# Designing a minibinder against a Pirellulaceae response regulatory domain

A tyrosine marks this site, sitting on a helix among glutamates and close to a strand that carries a phenylalanine. The target is a response regulatory domain-containing protein from Pirellulaceae, possibly one domain of it, and the binder is a helical miniprotein of 85 residues. Every structure and outcome here comes from prediction, with nothing measured in a lab.

Target: MDCPSNTKTLPPLQCLPSLQSLHILATEDQPFHQELLKRALSRHGATFQVEPDGESTLARPDLTSFDVILLDLMLPDTDGLQLAKALRDRNVTAPMVAITAGTMTFTPEVCYEAGFQGFLEKPYSPIGLAEMIRAVRDI

Starting binder: SEEERRRRRVERTKREILRELRRQGVSEEEFARFLRRPPSRRPPSAEAAIERQARILAGLSPEQRARFIRIRVLGARQAAERRRQ

Modelled complex:
Amino acid sequence: MDCPSNTKTLPPLQCLPSLQSLHILATEDQPFHQELLKRALSRHGATFQVEPDGESTLARPDLTSFDVILLDLMLPDTDGLQLAKALRDRNVTAPMVAITAGTMTFTPEVCYEAGFQGFLEKPYSPIGLAEMIRAVRDI
Amino acid sequence: SEEERRRRRVERTKREILRELRRQGVSEEEFARFLRRPPSRRPPSAEAAIERQARILAGLSPEQRARFIRIRVLGARQAAERRRQ
């Protein structure tokens, strides 16, 4: 969402990034975080699909239809770096954002070397998530 | 020489990183902390972190460089904001 032309008198936080027309895939196993993702993505206008693990993510028939992919790196059946490699091996070219609470195990530079474009630590705000999605997509 | 041209590209990229850090309100130290490398127990110095990113990104087109710099600095900003909360 773009800022109104006369927003000089309003706080910048009222200018929310728009994700309208973007279709987002997320892999997140924790129900609380799944719900936070769904609410944040909906609030900013995205459509989305959320999978709980790597196996269900890779089983999707529509993997090449997503604009941005969000991967929690701490998954029950694999880690997100292995999942990202598996997606790329299946010719998924969408930009990928790594999301993790475990920054001592998964550092930003390790993620960038593995082919992620972005990196977010948990917890993240809905606005911070949307800004990162826009940044990796607008490229 | 080729080395001199490469060095100039790296220096340009360092300046671009510093500019984006200022624009986003992220200190060089916050950026270095964000860019930890395993198995390191501590972040690299601010200078080392910026130099390494500049070497990685220097070969990209100007547009791609700006894109990746912005994305990485946004990640560092988010991490810094999280630590303040």
């Amino acid at each position: 969402m773009d800022c109104p032309s006369n927003t000089k008198t309003l706080p910048p936080l009222q200018c929310l990034p728009s994700l309208q027309s973007l279709h987002i895939l997320a892999t997140e196993d924790q129900p609380f975080h799944q719900e936070l993702l769904k609410r944040a993505l909906s609030r900013h206008g995205a459509t989305f699909q959320v999978e709980p693990d790597g196996e269900s993510t890779l089983a999707r028939p529509d993997l090449t239809s997503f604009d941005v992919i969000l991967l929690d790196l701490m998954l029950p059946d694999t880690d997100g770096l292995q999942l990202a490699k598996a997606l790329r091996d299946r010719n998924v070219t969408a930009p990928m954002v790594a999301i993790t609470a475990g920054t001592m195990t998964f550092t930003p530079e390790v993620c960038y070397e593995a082919g992620f474009q972005g990196f977010l630590e948990k917890p993240y705000s809905p606005i911070g998530l949307a800004e990162m999605i826009r940044a990796v997509r607008d490229i | 020489s080729e080395e001199e041209r490469r060095r100039r590209r790296v220096e340009r990229t360092k300046r671009e990183i510093l500019r984006e850090l200022r624009r986003q309100g992220v200190s060089e130290e916050e950026f270095a902390r964000f860019l930890r490398r395993p198995p390191s127990r501590r972040p690299p110095s601010a200078e080392a972190a910026i130099e390494r990113q500049a070497r990685i990104l220097a070969g990209l087109s100007p547009e791609q460089r700006a894109r990746f710099i912005r994305i990485r600095v946004l990640g560092a900003r988010q991490a810094a904001e999280r630590r303040r909360q």

At the start, the binder's Phe34 rests on the target's Pro108, Tyr112 and Phe119. Binder helix 3 meets Glu109 and Glu113, while helix 4 reaches from Glu121 to Ile139. Each round alters the incumbent, the best design so far, and is compared with it.

## Round 1: G75M

With G75M, in helix 4, computed binding drops sharply. The binder's Gly75 only grazes the target's Phe119 and Met132, and the methionine variant has no reliable predicted placement. Glycine probably lets the helix approach closely, leaving too little room for a long side chain. The starting design remains the incumbent.

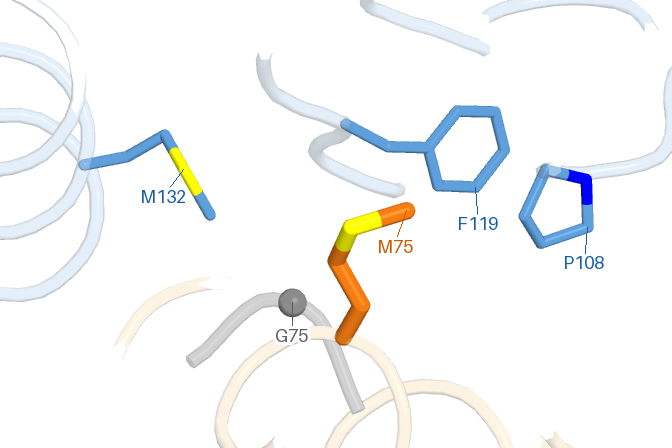
G75M near the target's Pro108, Phe119 and Met132, with the old side chain gray, the new one orange and target residues blue. Throughout, dashed lines are the polar contacts of just the one model drawn; the text goes by what most predictions agree on, which may be fewer bonds.

## Round 2: I56R

I56R, in helix 3, ranks far higher and becomes the incumbent. Ile56 has no consistent partner, whereas arginine lies against the target's Glu113 and forms a salt bridge with it. Meanwhile the binder's Arg37 gives up its own bridge to Glu113 and its packing on Glu109, and Phe34 leaves Tyr112. A long polar side chain may suit this charged surface better than a branched hydrocarbon, though that does not establish the bridge as the cause.

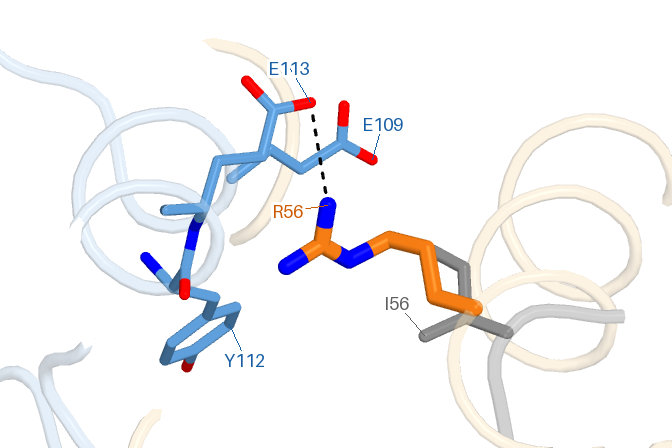
I56R beside the target's Glu109, Tyr112 and Glu113.

## Round 3: I71F/Q78K

Predicted affinity is much lower for I71F/Q78K, both in helix 4. In the incumbent, Ile71 nestles against the target's Ala135, Val136 and Ile139, and Gln78 touches Leu120 and hydrogen-bonds to the backbone of Glu121. The variant cannot be docked with confidence. A ring may crowd the small aliphatic patch, but the lysine could also be responsible. Neither change is kept.

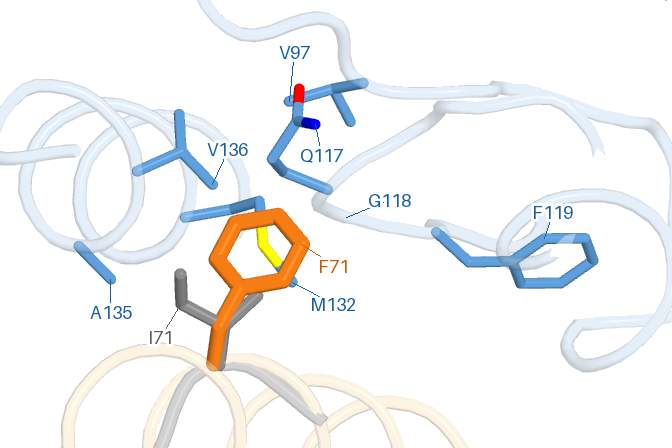
I71F, overlaid on the earlier design's pose, near the target's Phe119, Met132, Ala135 and Val136.

## Round 4: P38G/R67K

Computed binding goes up with P38G/R67K, in the loop after helix 2 and in helix 4, and both changes carry forward. Pro38 leans on the target's Met104, while glycine only skims Met104 and Thr107. Lys67 keeps arginine's hydrogen bond to the Asp138 backbone but packs against Ile139 instead of Asp138. The binder's Gln78 also leaves Leu120. A more flexible loop or a slimmer cation might help, but these contacts offer no clear explanation.

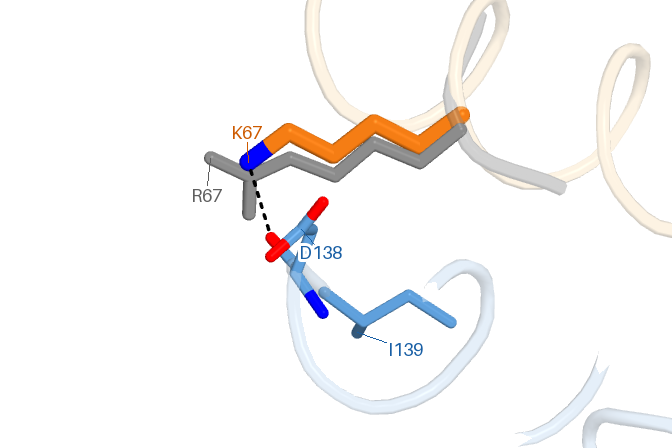
R67K beside the target's Asp138 and Ile139.

## Round 5: R56K

R56K, in helix 3, ranks about level, so arginine stays. Both side chains lie against the target's Glu113, and lysine forms a salt bridge that arginine does not show in the current model. The binder's Arg82 gains a hydrogen bond to the Pro123 backbone. Either long cation appears acceptable at 56.

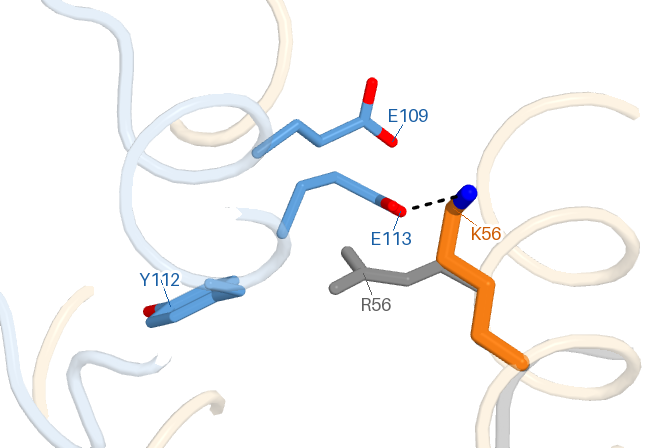
R56K near the target's Glu109, Tyr112 and Glu113.

## Round 6: T13I/F68Q

Predicted affinity hardly moves with T13I/F68Q, in helices 1 and 4, and the incumbent stands. Position 13 has no stable target contact with either residue. Phe68 packs against the target's Ile139, whereas glutamine just brushes Ile139 and Gln117, which suggests the ring contributes little.

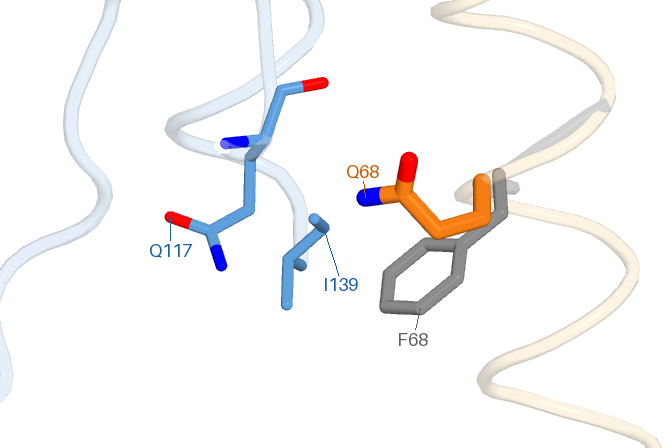
F68Q near the target's Gln117 and Ile139.

## Round 7: L35V/R72N

L35V/R72N, in helices 2 and 4, ranks far lower and is dropped. The incumbent's Leu35 rests on the target's Glu109 and its Arg72 on Tyr112, but the variant finds no dependable binding position. Both replacements are shorter and may fail to reach their partners. Their separate effects are unknown.

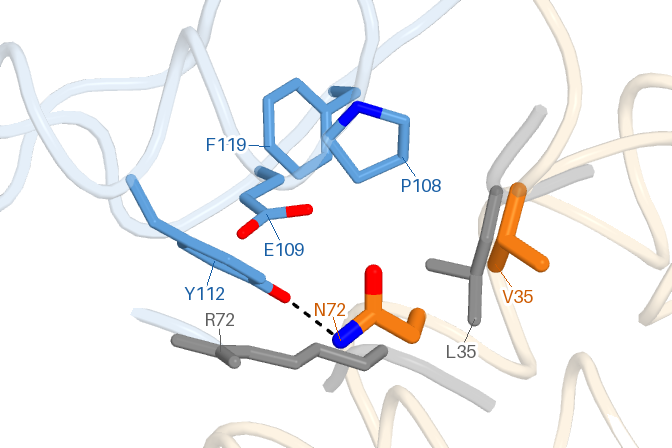
L35V/R72N around the target's Pro108, Glu109, Tyr112 and Phe119.

## Round 8: F68E

F68E, in helix 4, leaves computed binding essentially unchanged and is not adopted. Glutamate gives up the ring's contact with the target's Ile139 and merely grazes Gln117. The binder's Lys67 trades its Asp138 backbone bond for packing on Val136, Gln78 regains Leu120, Leu35 leaves Glu109 and Ile71 leaves Ile139. Position 68 looks peripheral enough to accept a charge.

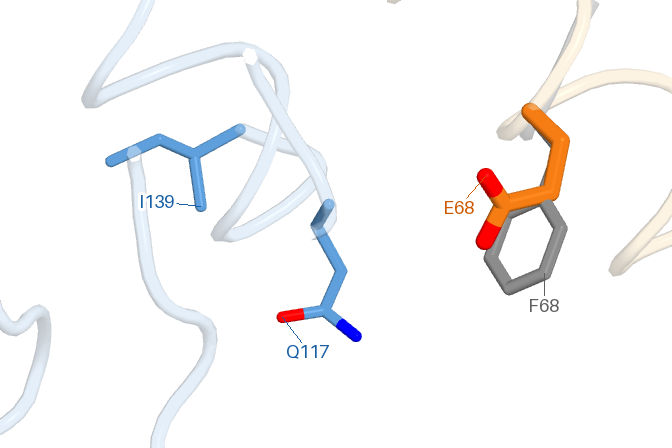
F68E near the target's Gln117 and Ile139.

## Round 9: R72W

Computed binding goes down steeply with R72W, in helix 4, so Arg72 is retained. Tryptophan still packs against the target's Tyr112, although the binder's Leu35 loses Glu109. Touching the tyrosine is evidently not enough. Arginine's flexible reach and positive charge may both matter beside this aromatic ring and its acidic neighbors.

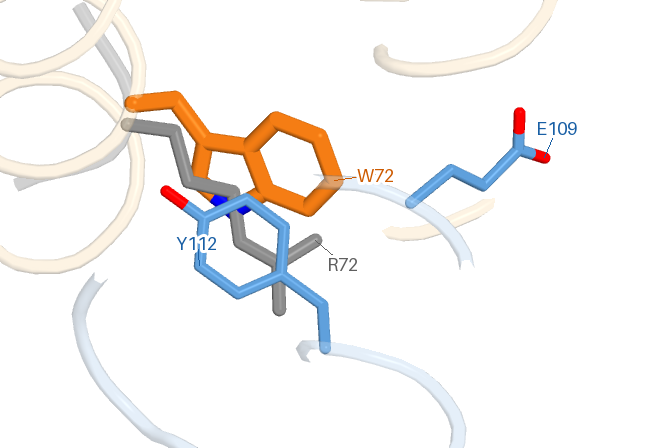
R72W beside the target's Glu109 and Tyr112.

## Round 10: F34Y/Q64M

For F34Y/Q64M, in helices 2 and 4, predicted affinity is far lower, and the pair is set aside. Tyr34 keeps phenylalanine's contacts with the target's Pro108 and Phe119 and adds hydrogen bonds to Tyr112 and the Phe119 backbone. Position 64 only skims Ile139 either way.

Elsewhere, the binder's Arg37 and Arg56 gain bridges to Glu109 and Ile71 reaches Met132, but Leu74 leaves Glu131 and Met132, and Gln78 loses a bond to the Gly128 backbone. The hydroxyl may shift helix 4 at a cost the new bonds cannot repay, though Q64M is not ruled out.

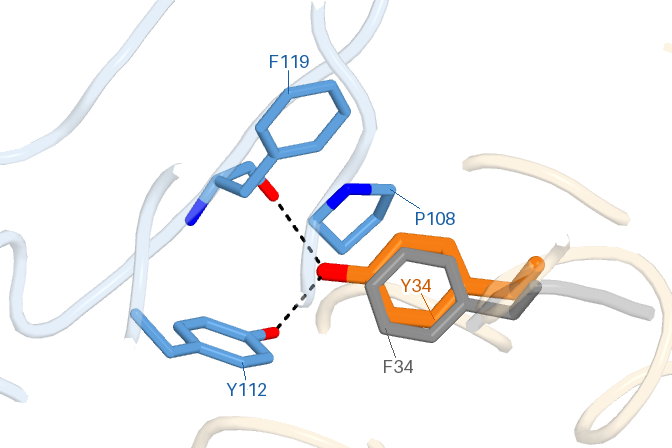
F34Y among the target's Pro108, Tyr112 and Phe119.

## Round 11: F34W

F34W, in helix 2, ranks far below the incumbent, which keeps Phe34. Tryptophan retains the target's Pro108 and Phe119 and adds Tyr112, so lost contacts do not explain the drop. The space may be sized for a plain phenyl ring, which would also fit the tyrosine result.

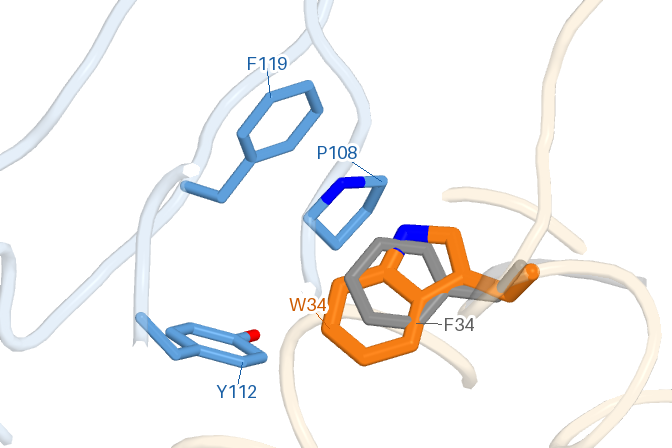
F34W among the target's Pro108, Tyr112 and Phe119.

## Round 12: F34K/R72K

With F34K/R72K, in helices 2 and 4, computed binding falls heavily, and neither change carries forward. Phe34's packing on the target's Pro108 and Phe119 and Arg72's on Tyr112 give way to a complex too uncertain to interpret. Lysine plausibly suits the nonpolar patch at 34 poorly, and at 72 it lacks arginine's flat guanidinium group. Either could account for the loss.

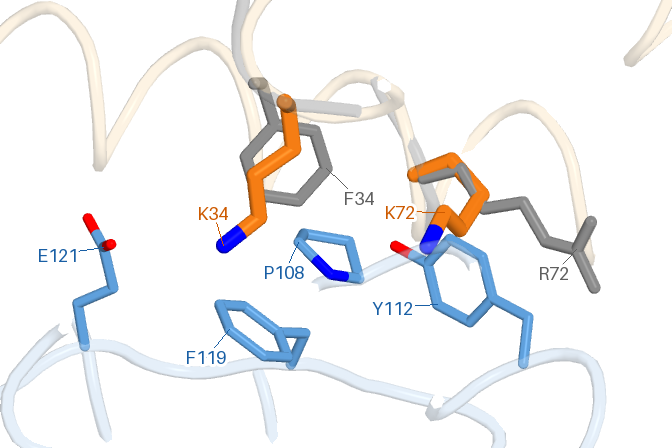
F34K/R72K, overlaid on the earlier design's pose, near the target's Pro108, Tyr112, Phe119 and Glu121.

## Round 13: R70K/L74Q

R70K/L74Q, both in helix 4, gives a much lower predicted affinity and is discarded. Arg70 only brushes the target's Ala135 and Asp138, while Leu74 sits against Glu131 and Met132. The variant has no trustworthy docked arrangement. Placing a polar amide against methionine is the likelier cause, but it is not tested alone.

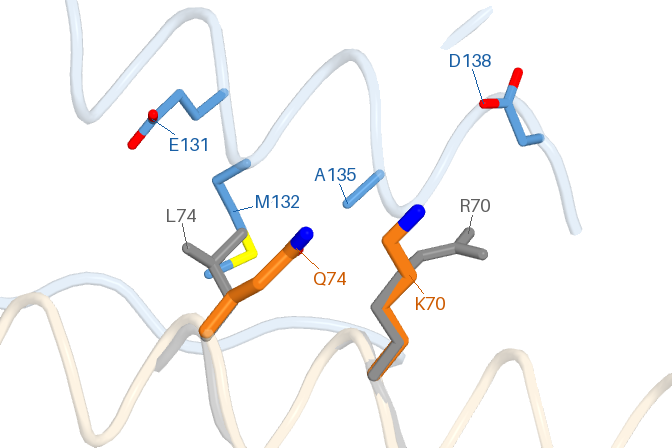
R70K/L74Q, overlaid on the earlier design's pose, near the target's Glu131, Met132, Ala135 and Asp138.

## Round 14: F68Q/Q78L

F68Q/Q78L, both in helix 4, ranks higher and takes over as the incumbent. Gln68 leaves the target's Ile139 and just grazes Gln117. Leu78 keeps glutamine's packing on Gly128 without its hydrogen bonds to the Gly128 backbone and Glu131. The binder's Lys67 moves its backbone bond from Asp138 to Val136, Lys67 and Ile71 both leave Ile139, and Glu63 comes near the like-charged Asp138.

Since F68Q makes little difference alongside T13I in round 6, leucine is the more probable source of the gain. It may cover the flat surface at glycine well, although no variant isolates it.

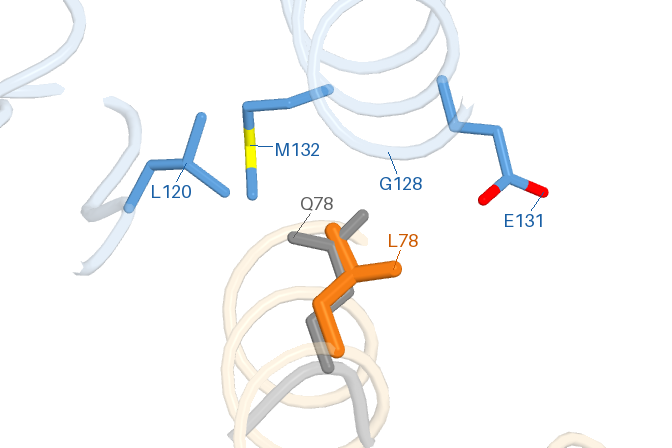
Q78L near the target's Leu120, Gly128, Glu131 and Met132.

## Round 15: R72Y/L78Y

Predicted affinity is far lower with R72Y/L78Y, both in helix 4, so the incumbent holds. Tyr72 still meets the target's Tyr112. Tyr78 stays on Gly128 and adds a hydrogen bond to Glu131, and the binder's Glu63 moves away from Asp138. These contacts do not explain the loss. It echoes R72W, but either ring could contribute.

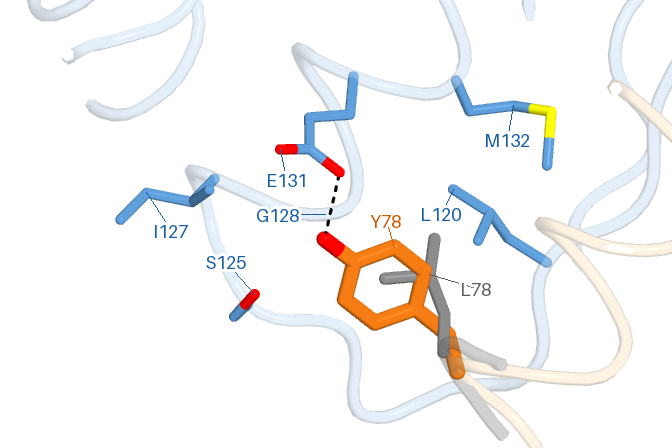
L78Y near the target's Leu120, Gly128, Glu131 and Met132.

## Round 16: P39A/R56E

P39A/R56E, in the loop and helix 3, ranks roughly even and is not taken up. Alanine loosens proline's contact with the target's Met104. Glu56 loses arginine's packing and salt bridge with Glu113, only skimming that residue and Tyr112. Unless alanine compensates, the bridge is dispensable, and the gain in round 2 may owe more to replacing isoleucine with a polar residue than to positive charge.

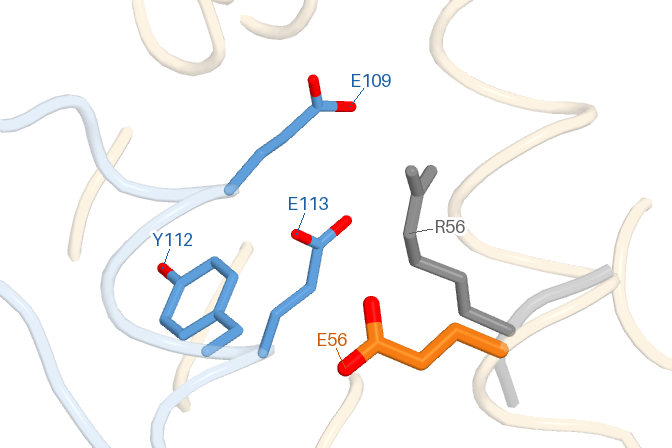
R56E near the target's Glu109, Tyr112 and Glu113.

## Round 17: L35W

Computed binding goes down with L35W, in helix 2, and leucine stays. Leu35 touches the target's Glu109, while tryptophan spreads across Pro108, Glu109 and Tyr112. The binder's Gln53 loses its hydrogen bond to Glu109, Lys67 switches its backbone bond from Val136 to Asp138, Ile71 regains Ile139, and Glu63 draws away from Asp138. The bulky ring may disturb the fit more than its added contact is worth.

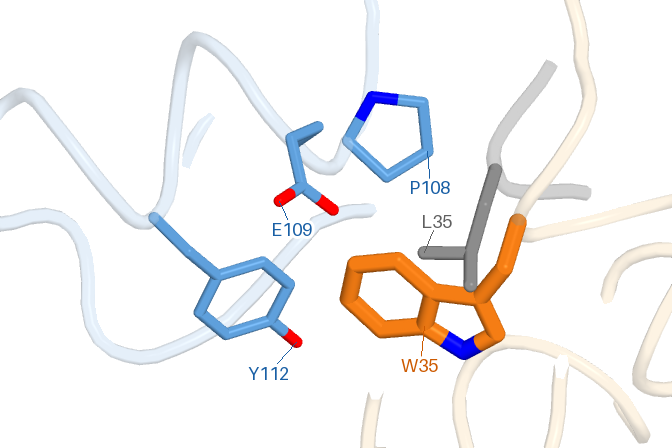
L35W against the target's Pro108, Glu109 and Tyr112.

## Round 18: R52K

R52K, in helix 3, has about the same predicted affinity, and Arg52 remains. Lysine reproduces arginine's packing and salt bridge with the target's Glu109. The binder's Leu35 and Gln53 lose Glu109, while Arg82 gains contact with Lys122. Either cation seems to serve here.

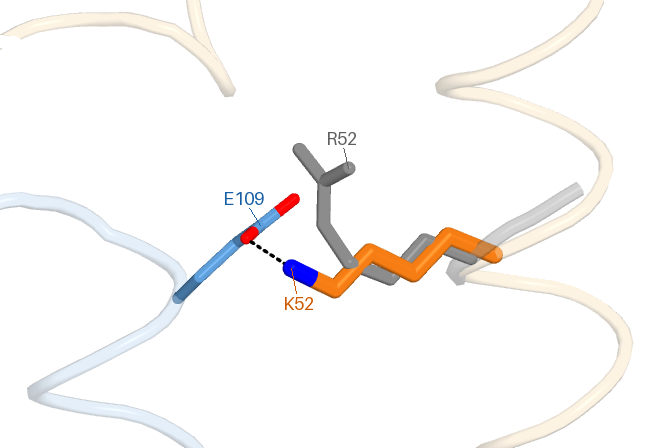
R52K beside the target's Glu109.

## What this target wants from a binder

The best design is the incumbent from round 14, carrying P38G/I56R/R67K/F68Q/Q78L. It ranks far above the start, and its interface is predicted with confidence.

Final binder: SEEERRRRRVERTKREILRELRRQGVSEEEFARFLRRGPSRRPPSAEAAIERQARRLAGLSPEQRAKQIRIRVLGARLAAERRRQ

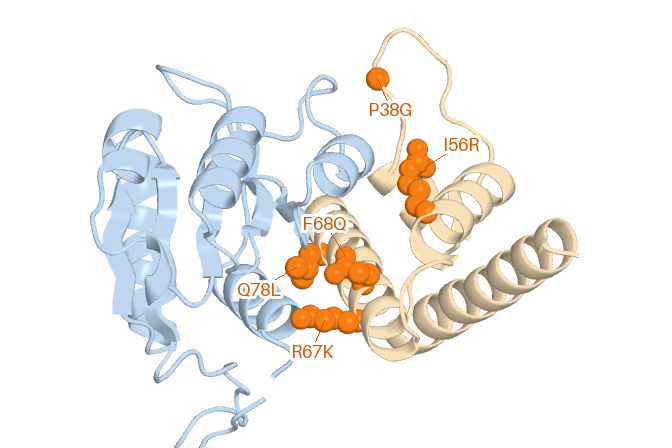
The whole final complex, with the target pale blue, the binder pale orange and side chains that differ from the start as orange spheres.

The predictions favor a closely fitted center: binder Phe34 on the target's Pro108 and Phe119, Arg72 on Tyr112, Leu35 on Glu109, and glycine at 75. Each position has a single change that lowers computed binding. Along helix 4 they also favor aliphatic side chains, with Ile71 on Ala135 and Val136, Leu74 on Glu131 and Met132, and Leu78 on Gly128, though that evidence comes from paired changes.

The rim appears more forgiving. Arginine or lysine at binder position 52 pairs with the target's Glu109, position 56 seems to prefer a long polar residue, and 68 accepts phenylalanine, glutamine or glutamate. The binder's Arg70, Arg77 and Arg82 bridge to Asp138, Glu131 and Glu121 in the final model, but their individual value is untested.

The predictions argue against larger rings at 34 and 35, an aromatic at 72 and bulk at 75. Extra contacts in the center repeatedly accompany lower computed binding, so fit is the better guide there.